# A nanobody against an HTH cro/C1-type domain-containing protein

A phenylalanine sits between a methionine and a glycine in a loop of the target, an HTH cro/C1-type domain-containing protein. This loop, the helix after it and both ends of the chain make up the site studied here.

Target sequence: MIKLTRLKEMIAEKGQTYKKCAAVIHVSPQTFTKKMHGSSMFGIEEANNLGDFLGMTGKEKIDIFLS

Starting nanobody (VHH): QVQLVESGGGLVQAGGSLRLSCAASGRTSSIFAIGWFRQAPGKEREIVGAIIWRVGNTYYADSVRGRVTISRDYAQNTVYLQMNSLKPEDTAVYYCAATTLILQNLPLLPGNVNYWGQGTQVTVSS

Predicted complex (target, then binder):
């Protein structure tokens, strides 16, 4: 289960926006919002790239996206 | 792009064993899970089982549970399907399938498959 609440918190903690996160993983802001609500799935490369952008460790990526 | 190539199919007597291989190439870092599907003549393609590529968790369909094992060689980008106690009803074309999507649950559904192999025939004679 992806920990979407924690992901939302990290985005806010890093001072980022959904628009910027969407650009990082090459989706529209609308698509990114759907992913953050669980209405659309993250790809594994999308998750990795977003995690890198937000400064996640490998452990954090696993905990948030793959737990 | 990811390419998937199955091998190891053939003719085997009922009660026998067979190991299928699925070699992945290309952007294999994009793969979340690899699974096996099969399609018998006149039937719909059905899941056999799947493995989460990085962590190794597996799923098996009830129809084959206890008779098949999925494993992977992460270094060689290869997934194996070991089939034992084969029955004539296992006769089918077996397809390797990969998804790039993080799935919350297995099984891997056909609608979530990003890449299909070409298939390998398994024929189980009575």
């Amino acid at each position: 289960m992806i920990k979407l609440t924690r992901l939302k918190e990290m985005i806010a903690e890093k001072g980022q926006t959904y628009k910027k996160c969407a650009a990082v993983i090459h989706v529209s802001p609308q698509t990114f919002t759907k992913k953050m609500h669980g209405s659309s799935m993250f790809g594994i490369e999308e998750a990795n790239n977003l995690g890198d952008f937000l400064g996640m460790t490998g452990k954090e990526k696993i905990d948030i996206f793959l737990s | 792009q990811v390419q998937l190539v199955e091998s190891g199919g053939g003719l085997v007597q009922a009660g026998g064993s067979l190991r299928l291989s699925c070699a992945a190439s290309g952007r294999t870092s994009s793969i979340f899970a690899i699974g096996w599907f099969r399609q018998a003549p006149g039937k719909e393609r059905e899941i056999v089982g799947a493995i989460i590529w990085r962590v190794g968790n597996t799923y098996y369909a009830d129809s084959v549970r206890g008779r098949v094992t999925i494993s992977r060689d992460y270094a060689q980008n290869t997934v194996y399907l070991q089939m034992n106690s084969l029955k004539p009803e296992d006769t089918a074309v077996y397809y390797c399938a990969a998804t790039t999507l993080i799935l919350q649950n297995l099984p891997l559904l056909p609608g979530n498959v990003n890449y299909w192999g070409q298939g390998t025939q398994v024929t189980v004679s009575s």

Structures and outcomes are all computed rather than measured, with each mutation's effect inferred from a prediction of the complex. Each round is compared with the reference, meaning the best design so far. Numbering runs sequentially along each chain and follows no antibody scheme. Residues belong to the binder unless marked as the target's.

## CDR1 and the middle of CDR3

Round 1 pairs I31M in CDR1 with I102Y in CDR3. The starting design has no reliable placement on the target, so neither isoleucine has known partners. The predicted effect is unfavorable for binding. The variant cannot be placed reliably either, leaving no structural explanation.

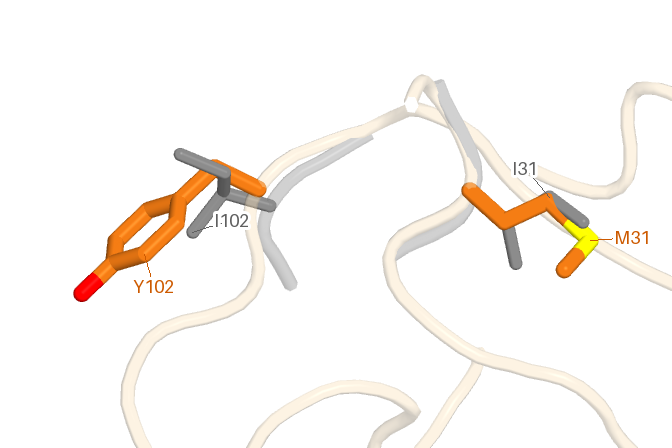
I31M and I102Y, with the old binder laid onto the new pose; close-ups show old side chains in gray, new ones in orange and target residues in blue, though none is near enough here. Dashes in these pictures mark polar contacts in a single prediction; a bond that most other predictions lack is treated as absent in the text.

Round 2 makes S29F in CDR1, at a serine whose contacts are likewise unknown. With S29F, the binder is predicted to hold the target more firmly, and this becomes the reference. A credible pose emerges, with F29 against target E45. The ring plausibly covers the nonpolar stem of the glutamate, which serine is too small to do.

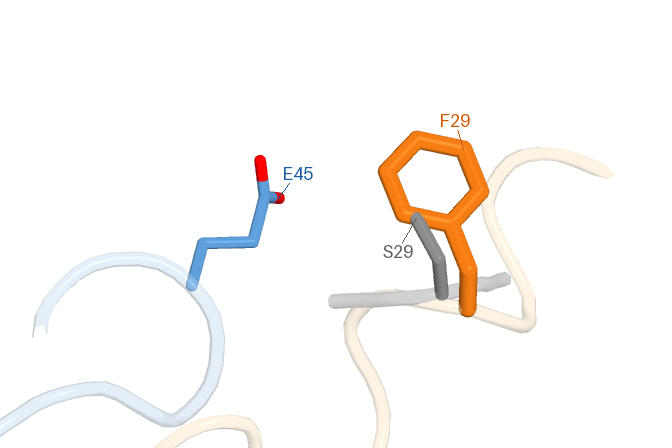
S29F beside target E45.

Round 3 makes L101Y in CDR3, where the leucine rests on target M41. Against the reference, the predicted advantage goes to the variant, and Y101 is carried forward. The tyrosine meets the same methionine. Aromatic rings pair well with methionine's polarizable sulfur, which may account for the gain.

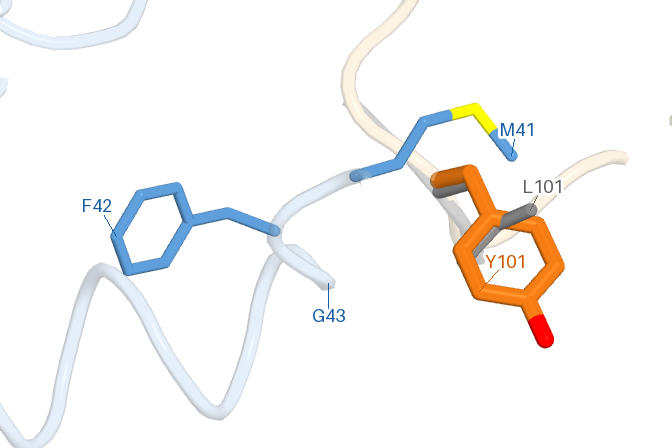
L101Y with target M41, F42 and G43.

Round 4 combines Y101N and L103I. Y101 lies against target M41, which L103 only grazes. The computed effect is strongly unfavorable for binding. Both replacements keep those contacts, and Q104 gains one with target M1. A small amide is probably a poor substitute for the ring, although the two mutations are not separated.

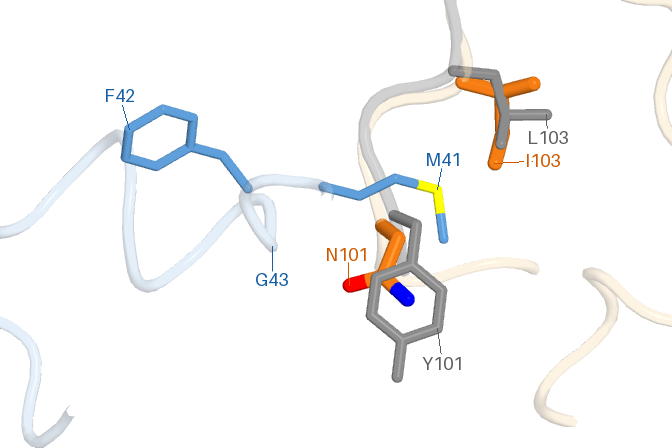
Y101N and L103I with target M41, F42 and G43.

## The far end of CDR3

Round 5 makes N114H, at a residue with no consistent target partner. With this mutation, the modelled binder holds the target less firmly. The histidine finds no partner either, so the contacts do not explain the loss.

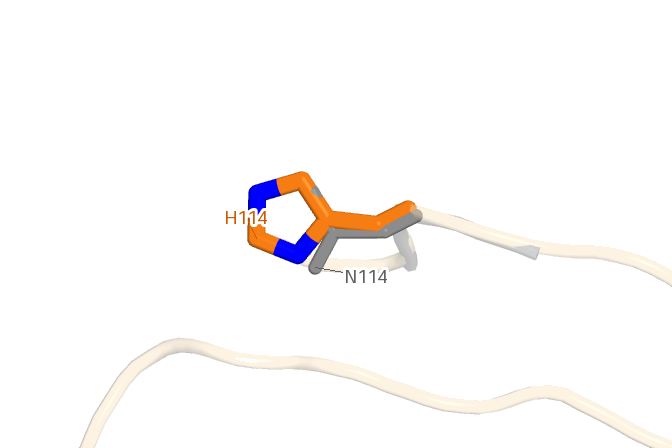
N114H, with no target residue near enough to draw.

Round 6 combines L108D, P110A and N114H, all at positions without lasting target contact. In predicted binding, the variant has the advantage, and all three mutations enter the reference. None of the new residues engages the target steadily, and I102 loses a contact with target L66. An indirect effect on loop shape is possible. N114H alone is unfavorable, which points toward the other two or the combination, but no single mutation can be credited.

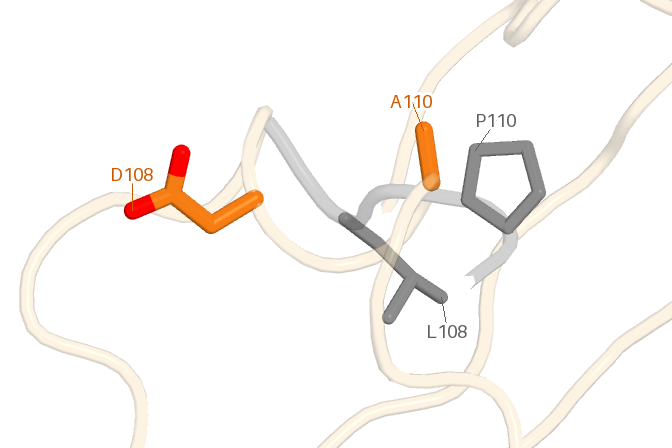
L108D and P110A, with the old binder laid onto the new pose and no target residue in range.

## Around target F42 and E45

Round 7 makes F29R, replacing the ring that lies on target E45. The predicted effect on binding is unfavorable. R29 forms a salt bridge with that glutamate, and V55 gains contact with target I62. The charge pair apparently fails to repay the lost ring, perhaps because water competes for both charges.

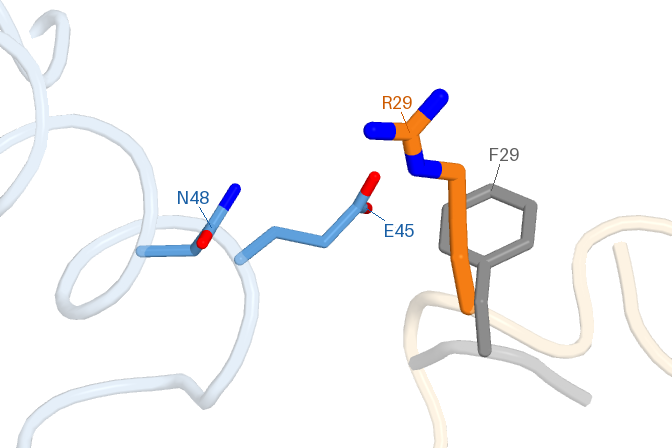
F29R with target E45 and N48.

Round 8 makes I102V. The isoleucine nestles among target I2, F42, G43, I44 and F65, and its backbone hydrogen-bonds to that of target F42. With valine, the binder is expected to hold the target far less firmly. The hydrogen bond survives and L103 settles against target M41, but contact with target G43 and F65 is lost. One carbon shorter, valine probably underfills this hydrophobic pocket.

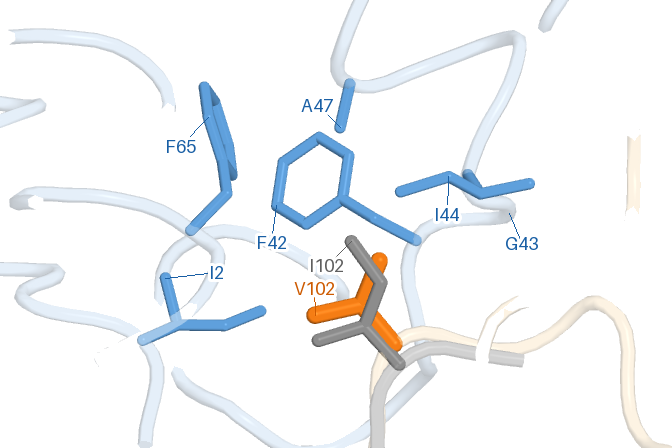
I102V among target I2, F42, G43, I44, A47 and F65.

Round 9 pairs T100S with I102V. T100 shares a backbone hydrogen bond with target I44, next to the pocket that I102 occupies. The computed comparison favors the reference by a wide margin. Both backbone bonds persist, while V102 again misses target G43 and F65. Valine alone already causes a large loss, so the serine's contribution is unclear.

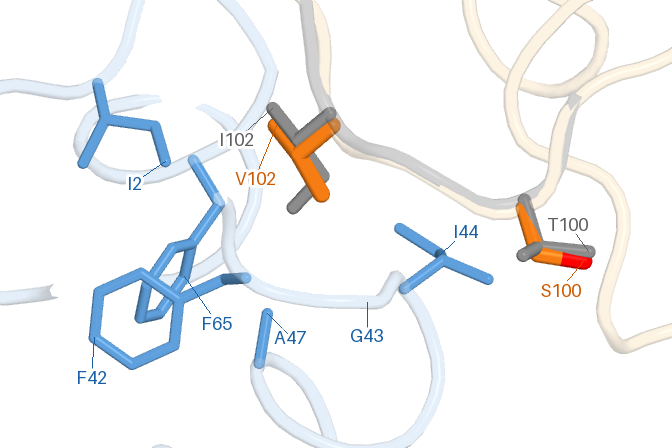
T100S and I102V with target I2, F42, G43, I44, A47 and F65.

## The flanks at target M41 and E45

Round 10 combines I52W in CDR2 with Y101E and N112I in CDR3. I52 has no regular partner, while Y101 and N112 both lean on target M41. The predicted effect is strongly unfavorable for binding. The variant has no dependable pose. Placing a charge against methionine is a plausible cause, but any of the three mutations could contribute.

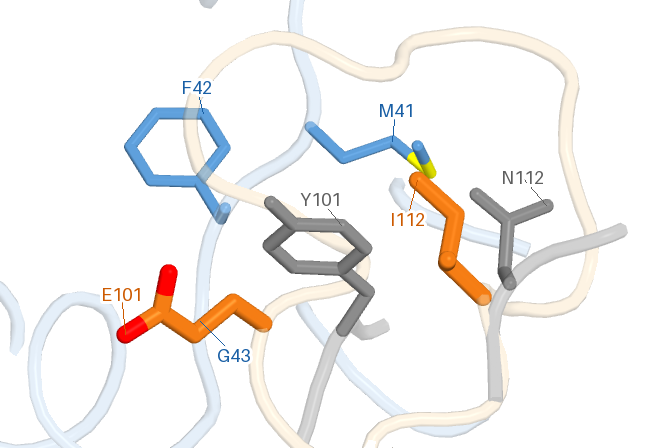
Y101E and N112I, laid onto the earlier design's pose, with target M41, F42 and G43.

Round 11 makes Q104Y in CDR3, where the glutamine just brushes target M1 and I2. With Q104Y, the modelled binder holds the target about as firmly, and the reference keeps Q104. The tyrosine lies more fully against both residues, so added contact does not necessarily improve the prediction.

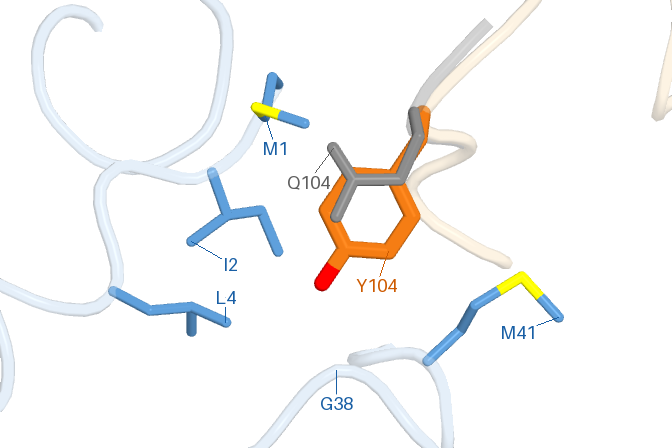
Q104Y with target M1, I2, L4, G38 and M41.

Round 12 makes F29H, changing the ring on target E45. The predicted advantage stays with the reference. H29 only skims target I44 and E45. Taken with serine and arginine, this suggests that the position prefers a broad, nonpolar face.

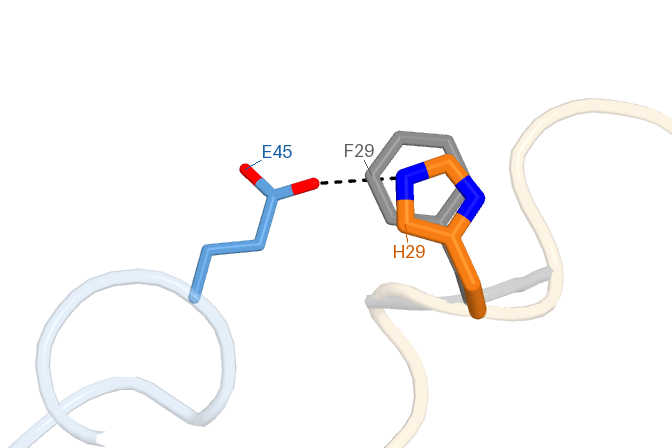
F29H beside target E45.

## The target's chain ends and the pocket

Round 13 pairs R54I in CDR2 with Q104Y. R54 rests on target L66, and Q104 lightly touches target M1 and I2. The computed effect is favorable for binding, and both mutations are carried forward. I54 keeps the contact with target L66, while Y104 lies against target M1 and M41. Since Q104Y alone is neutral, R54I probably supplies the gain, on its own or together with the tyrosine. A nonpolar side chain should suit a leucine partner better than a charged one.

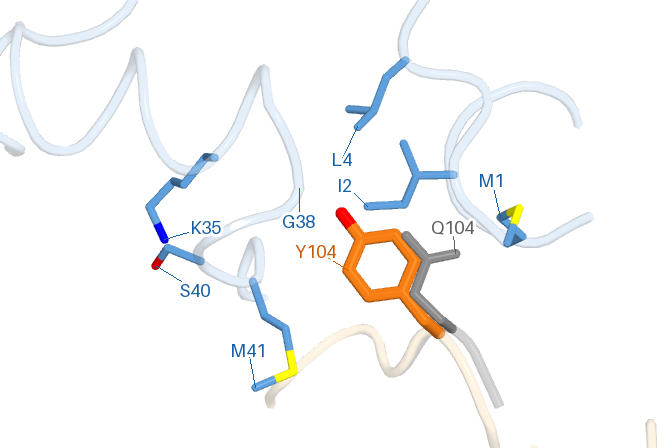
Q104Y with target M1, I2, L4, K35, G38, S40 and M41.

Round 14 combines I102K and L103M. I102 occupies the pocket around target F42, and L103 grazes target M41. With these mutations, the binder is predicted to hold the target far less firmly. No trustworthy pose remains. Burying lysine's charge among nonpolar residues is the likely cost, though L103M is not tested separately.

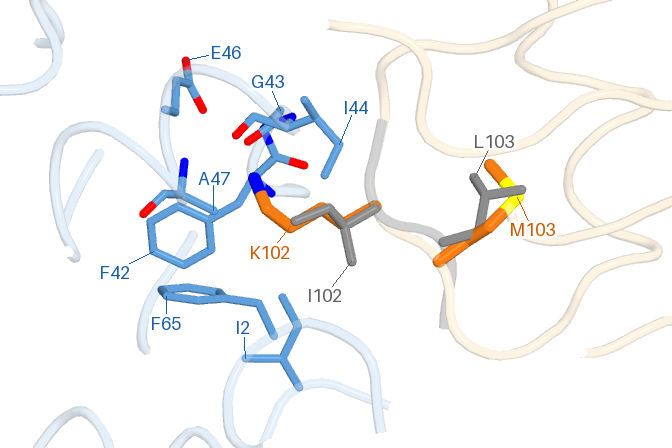
I102K and L103M, laid onto the earlier design's pose, with target I2, F42, G43, I44, E46, A47 and F65.

Round 15 makes I102V in the reference that now carries I54 and Y104. The isoleucine still contacts target I2, F42, G43, I44 and F65. In computed binding, the reference has the advantage. V102 keeps the backbone bond and this time reaches target F65, but still misses target G43. L103 and N112 gain contact with target M41, and Y104 with target L4. These contacts may explain why the loss is smaller than in round 8.

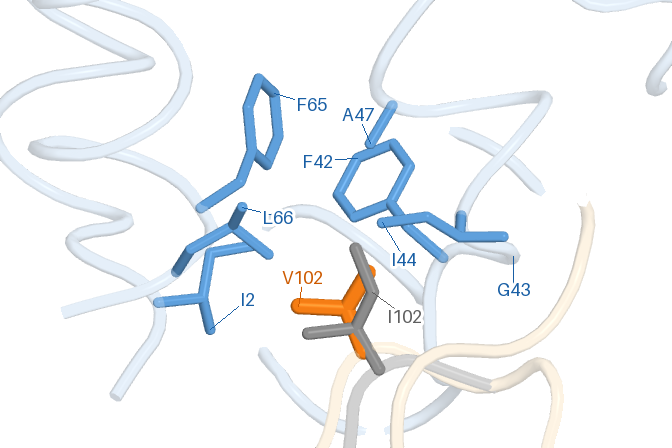
I102V with target I2, F42, G43, I44, A47, F65 and L66.

Round 16 pairs F32E in CDR1 with V55I in CDR2. F32 lies across target I44 and L66, and V55 meets the same leucine. The predicted effect is strongly unfavorable for binding. The variant cannot be placed with confidence. A carboxylate on this hydrophobic patch seems more disruptive than an extra carbon at position 55, but the round isolates neither.

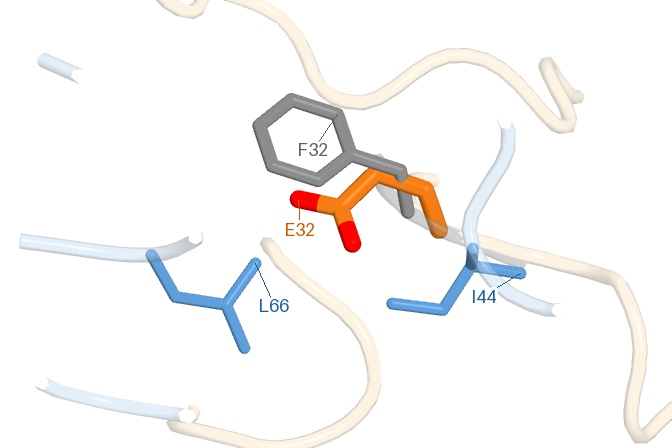
F32E with target I44 and L66.

## The whole interface

The best design comes from round 13 and carries S29F, R54I, L101Y, Q104Y, L108D, P110A and N114H. Its predicted binding is far better than that of the start, and its interface is modelled with confidence.

Final sequence: QVQLVESGGGLVQAGGSLRLSCAASGRTFSIFAIGWFRQAPGKEREIVGAIIWIVGNTYYADSVRGRVTISRDYAQNTVYLQMNSLKPEDTAVYYCAATTYILYNLPDLAGNVHYWGQGTQVTVSS

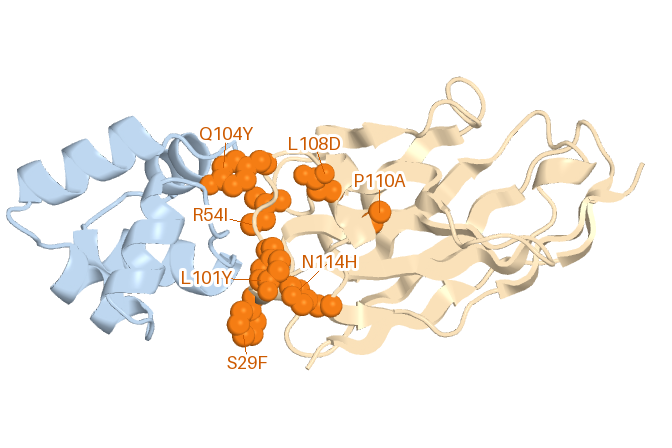
The final complex, with the target in pale blue, the binder in pale orange and side chains that differ from the start as orange spheres.

The predictions favor a CDR3 that pairs its backbone with the target's, T100 with target I44 and I102 with target F42. Position 102 does best with isoleucine, which fits the pocket lined by target I2, F42, G43, I44 and F65. Beside it, position 101 favors an aromatic ring against target M41, while position 104 accepts glutamine or tyrosine.

Around this core, the predictions favor phenylalanine at position 29 against target E45, which also contacts S30 and forms a salt bridge with R27. The nonpolar F32, I54 and V55 cover target L66, with F32 also reaching target I44. The changes to avoid are a shorter side chain at position 102 and a polar or charged one at position 29. Charges at positions 32, 101 and 102 also look costly in the predictions, although each is tested only alongside other mutations.